Our target is a ribosomal protein of the eL8/eL30/eS12/Gadd45 domain family, from Latilactobacillus. The chain we work with may be one domain of it.

Target: MLKAIQQSKAKLVFIGSDISPLTKKKLTDKGLFYEIPTTEAYTAAQLTQAIGLHRATIAVMDAGFAKKMITLLG

The binder is a 75-residue minibinder, and it starts as this.

Starting design: NEKARLINRLISAVRQIESATSSPRSRRRLRRLIDSLLDLAATTSDREIRREALLTAIRALVKLQELEEEEEEEQ

Predicted complex (target, then binder):
């Protein structure tokens, strides 16, 4: 996750709203520094249940989908 | 209603394509499904349908990104 933000490959990052505050701060700080939007719209449990895999964070690599999702979450 | 039937069809379509082999056609179909799910989320007034459409779009996007990563590794 941190690599994808640092390289600007991630266009939007979903951060599980219930993950540790330390990890959340690290990711949001990196997002601010590299100008990558982050969102806490869903818990890690919701992301895991939807994906079928344990996922506390998800990176959107497609700029078009990221823009649409940001607008919907806004 | 129509929106509920649409979300169920889109969910079923995503589940079917998740078992498909990576190909330009299957990736294009998956992108179209993501677009349809996001359009549904944008046009519905039902909060549960919007939530399910967005989470299903995220599921499909994760699969699309896995398939695209596999193609990059083969090059």
């Amino acid at each position: 996750m941190l690599k994808a933000i640092q390289q600007s490959k991630a266009k939007l990052v979903f951060i599980g709203s219930d993950i540790s505050p330390l990890t959340k701060k690290k990711l949001t700080d990196k997002g601010l520094f590299y100008e990558i939007p982050t969102t806490e719209a869903y818990t890690a449990a919701q992301l895991t249940q939807a994906i079928g895999l344990h996922r506390a964070t998800i990176a959107v690599m497609d700029a078009g989908f990221a823009k649409k999702m940001i607008t919907l979450l806004g | 209603n129509e929106k509920a039937r649409l979300i169920n069809r889109l969910i079923s379509a995503v589940r079917q394509i998740e078992s498909a082999t990576s190909s330009p056609r299957s990736r294009r179909r998956l992108r179209r499904l993501i677009d349809s799910l996001l359009d549904l989320a944008a046009t519905t007034s039902d909060r549960e349908i919007r939530r399910e459409a967005l989470l299903t779009a995220i599921r499909a996007l994760v699969k699309l990104q896995e398939l695209e990563e596999e193609e990059e590794e083969e090059q």

Here is the chemical problem. The target offers a greasy surface: F14, I58, V60, F65, M69, L72 and L73, with Y42 and A50 to one side. Around it sit charges, K68, R55 and D62, and stretches of backbone that still want hydrogen-bond partners. A binder has to bury the grease without stranding the polar groups. The starting design uses two helices. Helix 2 brings R31, I34, D35 and L38; helix 3 brings L54, L55, I58, R59, L61, V62, Q65 and E66.

Everything here, structures and outcomes alike, is computed; nobody has measured binding. "Above" and "below" refer to predicted binding relative to the working design, the best so far.

## Mutant 1

The mutations are A41->Q + R51->E + E66->M. Binder A41 packs against target L72, R51 makes only slight contact with Y42 and Q46, and E66 forms a salt bridge with target R55.

This mutant scores below the working design, which stays as it was. Q41 still reaches L72, and E51 packs on Y42 and hydrogen-bonds Q46. M66 rests on L53 instead, so the salt bridge is gone. Losing that charge pairing may be the cost, though the three mutations arrive together.

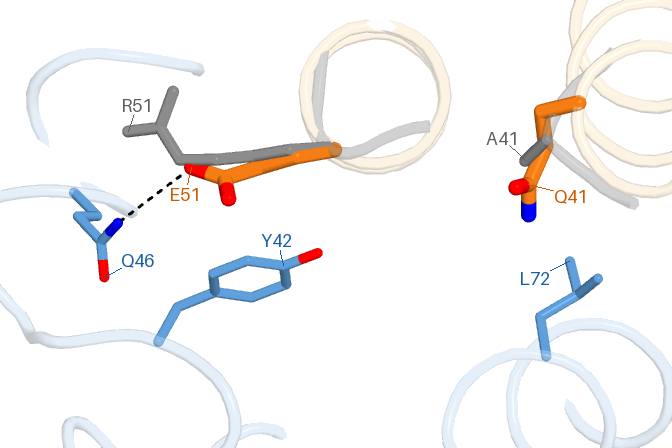
R51->E and A41->Q, with the old side chains in gray, the new ones in orange and target residues Y42, Q46 and L72 in blue. Only one of the repeated predictions is pictured each time, with dashes for its possible hydrogen bonds; the description keeps to bonds found in a majority of the models.

## Mutant 2

Now T21->R + D35->V + R50->A + L61->I. T21, in a loop, and R50, in helix 3, have no steady contact with the target. D35 forms a salt bridge with target K68, and L61 packs on V60, F65 and M69.

It scores above, and all four mutations carry forward. I61 keeps all of L61's contacts. V35 gives up the salt bridge and only grazes F65. An uncharged residue may suit the edge of this greasy patch, but the contacts don't say which mutation helps.

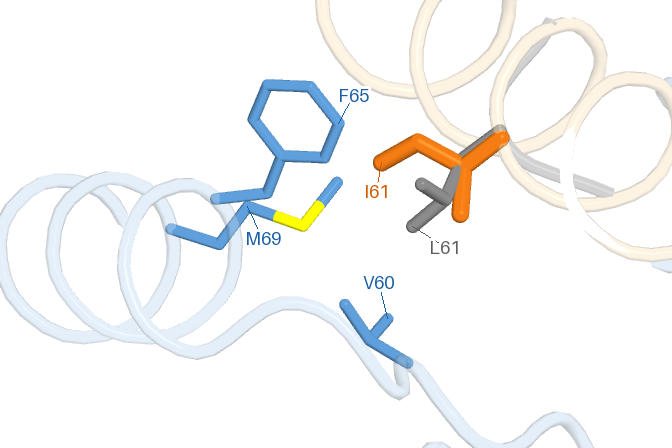
L61->I beside target residues V60, F65 and M69.

## Mutant 3

Next, I34->V + A42->T + L55->I. I34 packs on target F65, A42 lightly brushes L72, and L55 packs on Y42 and A50.

The mutant lands below the working design, and nothing is kept. The new residues hold the old contacts, and T42 packs more fully on L72. The losses are among the neighbors: L38 leaves F65, L54 leaves Y42 and R59 leaves I51. Valine's smaller side chain may fill the space by F65 less well.

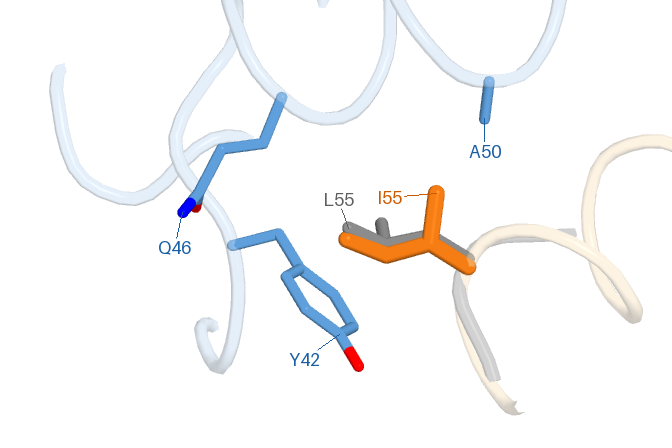
L55->I beside target residues Y42, Q46 and A50.

## Mutant 4

Here we have A41->I + R51->Q + I61->Y + Q65->Y. A41 touches target L72, and R51 lightly meets Y42 and Q46. I61 packs on V60, F65 and M69. Q65 packs on M61, and its side chain hydrogen-bonds the backbone of A59 and M61.

This one falls far below, so the working design stands. Y61 gains a hydrogen bond to the backbone of M61 but loses M69. Y65 still packs on M61, without either hydrogen bond. I41 keeps L72, and Q51's backbone hydrogen-bonds Y42. Tyrosine is probably too bulky for a spot that isoleucine fills, and L38 and R59 lose contacts too.

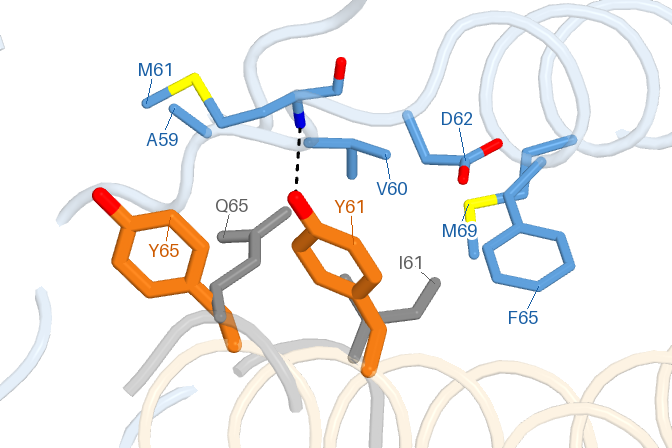
I61->Y and Q65->Y beside target residues A59, V60, M61, D62, F65 and M69.

## Mutant 5

The set is I58->L + I61->V + Q65->S. I58 sits against target F14, Y42 and I58; I61 covers V60, F65 and M69; Q65 holds the backbone of A59 and M61.

It scores below, and the working design is unchanged. L58 loses Y42, V61 loses M69, and S65 just grazes M61 with no hydrogen bond. A likely reason is size: valine and serine are smaller than the residues they replace.

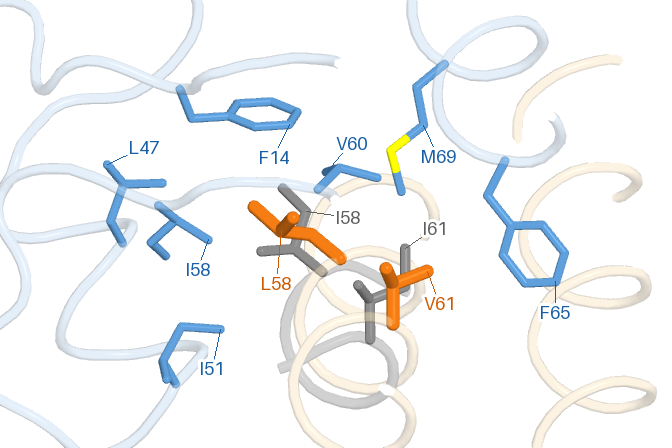
I58->L and I61->V beside target residues F14, L47, I51, I58, V60, F65 and M69.

## Mutant 6

We try A41->I + A42->M + L55->I + I61->L. The two alanines lie near target L72, L55 packs on Y42 and A50, and I61 on V60, F65 and M69.

The result is far below, and none of it carries forward. Yet the direct contacts survive, and M42 even adds T71. Elsewhere, R59 loses its hydrogen bond to the backbone of A50, and V62 loses I58. Extra bulk at 41 and 42 may crowd the interface, but the contacts don't settle it.

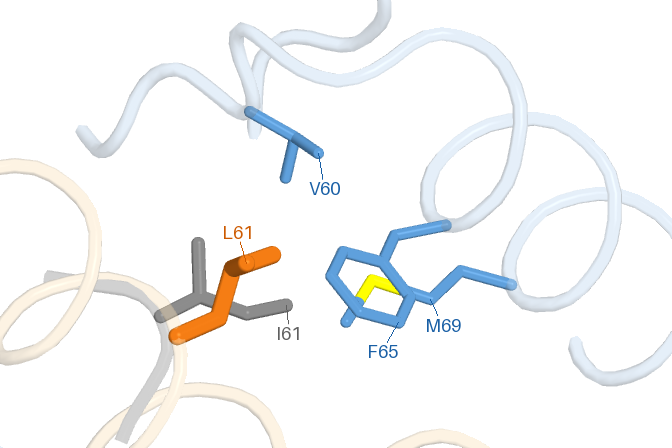
I61->L beside target residues V60, F65 and M69.

## Mutant 7

Two mutations: L55->M + R59->Y. L55 packs on target Y42 and A50. R59 packs on A50 and I51, and its side chain hydrogen-bonds their backbone.

The mutant scores below, so both original residues stay. M55 trades A50 for Q46. Y59 still packs on A50 and I51 but makes no hydrogen bond there. Leaving that backbone unsatisfied is a plausible cost.

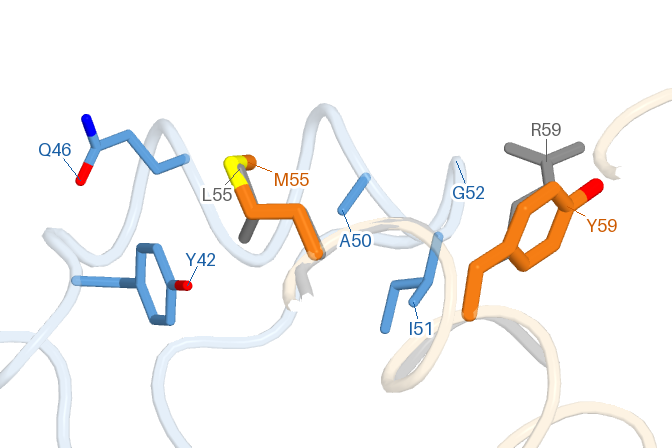
R59->Y and L55->M beside target residues Y42, Q46, A50, I51 and G52.

## Mutant 8

Next, L54->M + E73->A. L54 packs on target Y42, M69 and L73; E73, near the end of the chain, has no steady contact.

This scores above, and both mutations join the working design. M54 keeps L54's contacts and adds L72, while A73 touches nothing. Methionine's long, flexible side chain may cover this greasy edge better, though E73->A came with it.

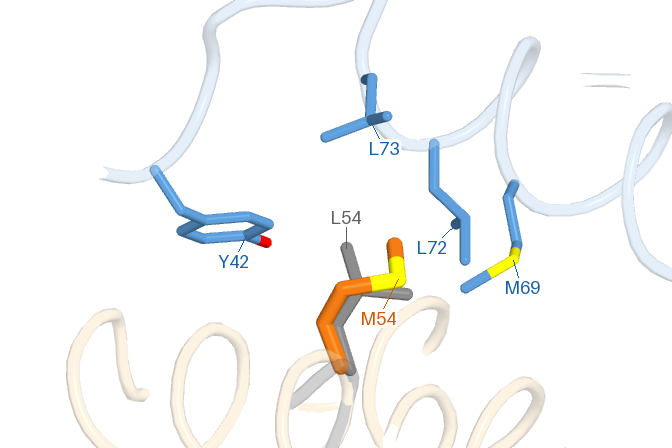
L54->M beside target residues Y42, M69, L72 and L73.

## Mutant 9

The mutations are I61->K + V62->T + E66->Q. I61 packs on target V60, F65 and M69, V62 on I51 and I58, and E66 now makes only slight contact with L53 and R55.

It drops far below, and the working design holds. K61 finds a salt bridge with D62, but R31 loses its own, and the contacts with V60 and M69 go. T62 barely meets I51, and Q66 reaches nothing. Putting a charge and a polar group where the target is greasy probably costs more than the new salt bridge returns.

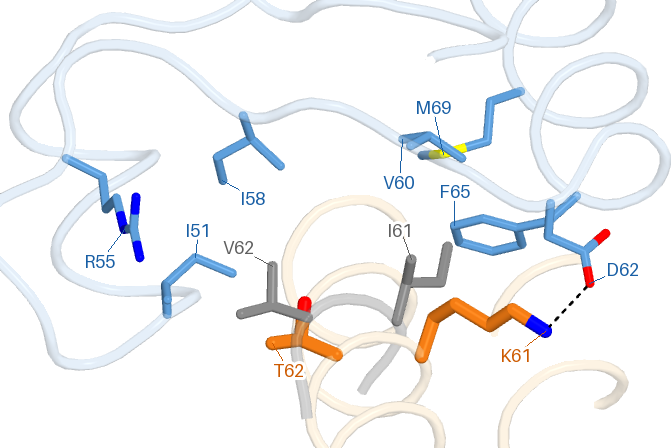
I61->K and V62->T beside target residues I51, R55, I58, V60, D62, F65 and M69.

## Mutant 10

Now R51->H + L55->G + E66->D. R51 and E66 are light contacts at the rim; L55 packs on target Y42 and A50.

The score is far below, and nothing changes in the working design. H51 packs on Y42, D66 touches nothing, and G55 scarcely meets A50. Glycine has no side chain to bury, which likely leaves a hole, and it also tends to loosen a helix.

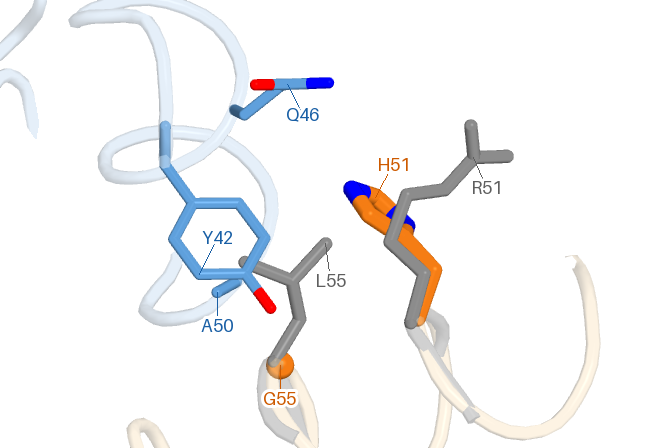
L55->G and R51->H beside target residues Y42, Q46 and A50.

## Mutant 11

Here, I11->R + E72->A. I11 is in helix 1 and E72 late in helix 3, and neither has a steady contact with the target.

The mutant scores level with the working design, which therefore stays. R11 and A72 don't reach the target either, which fits the flat result.

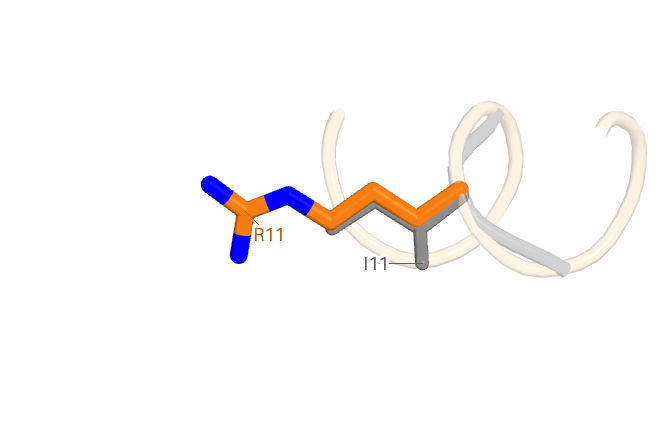
I11->R, with no target residue close enough to be drawn.

## Mutant 12

Four at once: R31->H + I58->V + V62->L + Q65->A. R31 packs on target F65 and forms a salt bridge with D62. I58 packs on F14, Y42, I58 and M69, V62 on I51 and I58, and Q65 holds the backbone of A59 and M61.

It scores below, and all four are dropped. H31 keeps F65 but not the salt bridge, V58 loses Y42, L62 keeps its contacts, and A65 makes none. The lost polar partners at 31 and 65 are the likeliest cost, though they can't be separated from the rest.

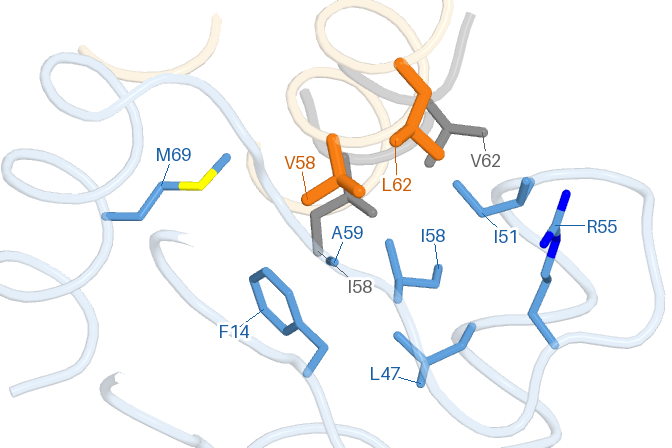
I58->V and V62->L beside target residues F14, L47, I51, R55, I58, A59 and M69.

## Mutant 13

We move to L55->M + I58->F + E66->L. L55 packs on target Y42 and A50, I58 on F14, Y42, I58 and M69, and E66 lightly meets L53 and R55.

This mutant scores below, leaving the working design alone. F58 keeps every old contact and adds L47, M55 matches L55, and L66 just grazes L53. But R59 loses both its packing on A50 and its hydrogen bond to that backbone. The larger phenylalanine may push its neighbors out of place.

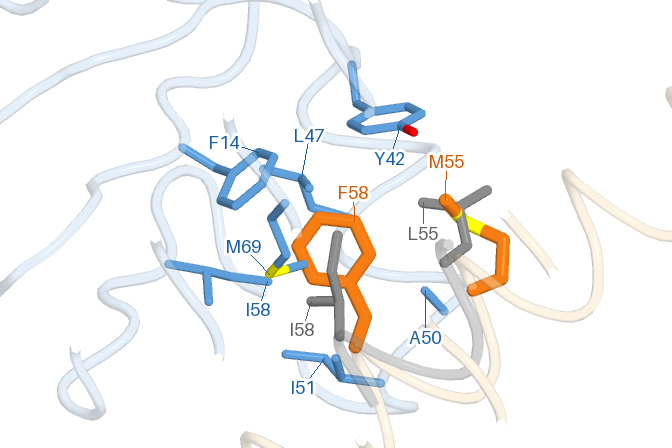
I58->F and L55->M beside target residues F14, Y42, L47, A50, I51, I58 and M69.

## Mutant 14

The pair is M54->F + R59->T. M54 packs on target Y42, M69, L72 and L73. R59 packs on A50 and I51 and hydrogen-bonds the backbone of A50.

It comes out below, so M54 and R59 remain. F54 adds F14 to its contacts. T59 keeps the hydrogen bond but loses I51, perhaps because threonine is much shorter than arginine.

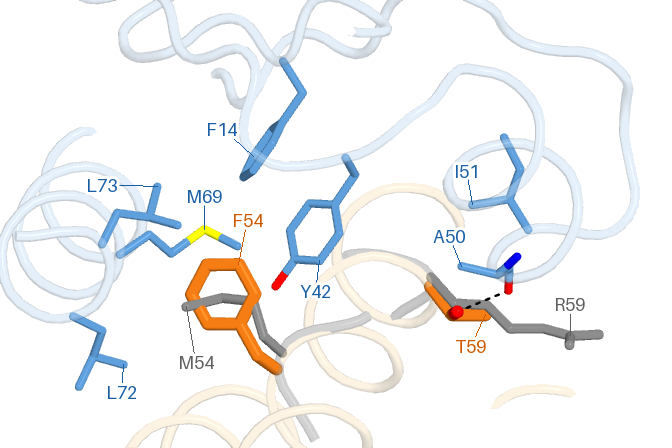
M54->F and R59->T beside target residues F14, Y42, A50, I51, M69, L72 and L73.

## Mutant 15

Next, L55->F + Q65->H. L55 packs on target Y42 and A50; Q65 packs on M61 and hydrogen-bonds the backbone of A59 and M61.

The score is far below, and the working design is kept. F55 gains Q46, but H65 loses all steady contact, R59 leaves I51 and I61 leaves V60. Losing glutamine's hydrogen bonds probably hurts, and the bulk at 55 may add to it.

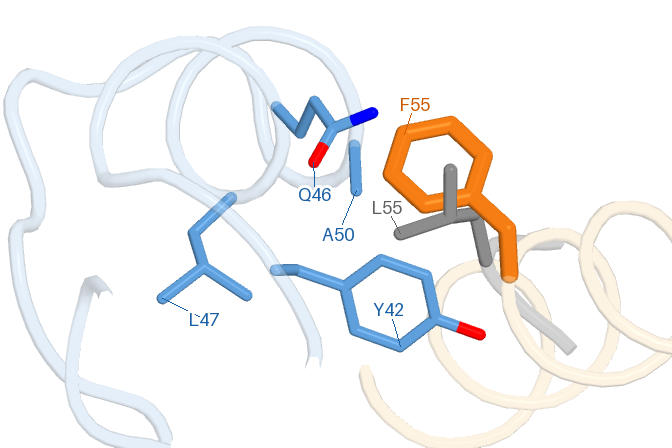
L55->F beside target residues Y42, Q46, L47 and A50.

## Mutant 16

The mutations are S22->N + R47->P + E72->A. S22 is in a loop, R47 near the start of helix 3 and E72 near its far end. None has a steady contact with the target.

This scores above, and all three carry forward. The new residues don't touch the target either, and M54 even loses Y42, so the contacts don't explain the gain. Proline is often well tolerated in a helix's first turn, so a steadier binder is one possibility.

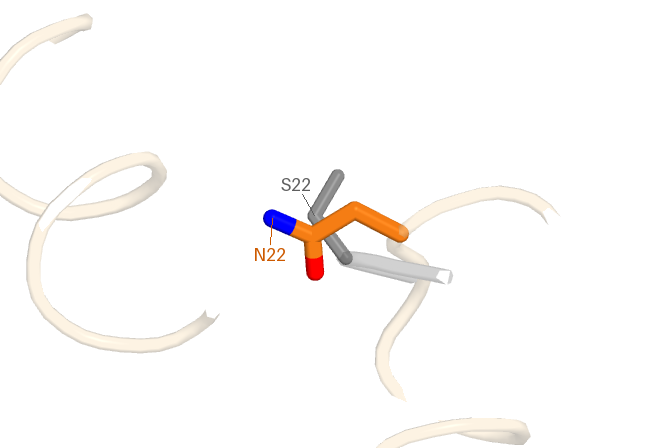
S22->N, with no target residue close enough to be drawn.

## Where the design ends up

That last mutant is the overall best, and it scores far above the starting design.

Final design: NEKARLINRLISAVRQIESARNSPRSRRRLRRLIVSLLDLAATTSDPEIAREAMLTAIRAIVKLQELEEEEAAEQ

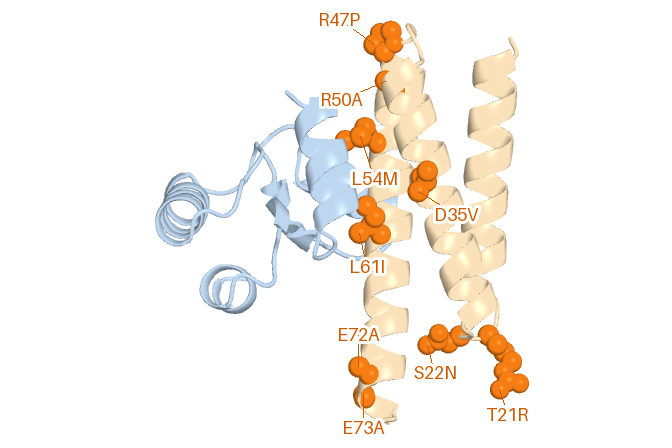
The whole final complex, target pale blue and binder pale orange, with the side chains that differ from the start as orange spheres.

## What this target wants

The predictions favor a greasy core on helix 3. Position 61 wants a mid-sized hydrophobic: isoleucine stays, while mutants with valine, leucine, tyrosine or lysine there all score lower. Isoleucine also holds at 58, against leucine, valine and phenylalanine, and leucine at 55, against isoleucine, methionine, phenylalanine and glycine. V62 and, on helix 2, I34 belong to the same surface. At 54, methionine is favored over leucine, with some doubt because it came with a second mutation.

Around that core, the binder needs a few well-placed polar groups. Q65 serves the backbone of target A59 and M61, and every replacement tried sits in a lower-scoring mutant. R59 does the same for A50, and R31 pairs with D62. Target K68 still has a partner in the final design, binder D39, even without D35.

What to avoid: charge or glycine in the greasy core, extra bulk where a mid-sized residue already fits, and trading away a backbone hydrogen bond for more packing. Most of these mutations were tested in company, so each lesson is a lean, not a proof. And residues far from the target still deserve attention, since changes there can move the prediction too.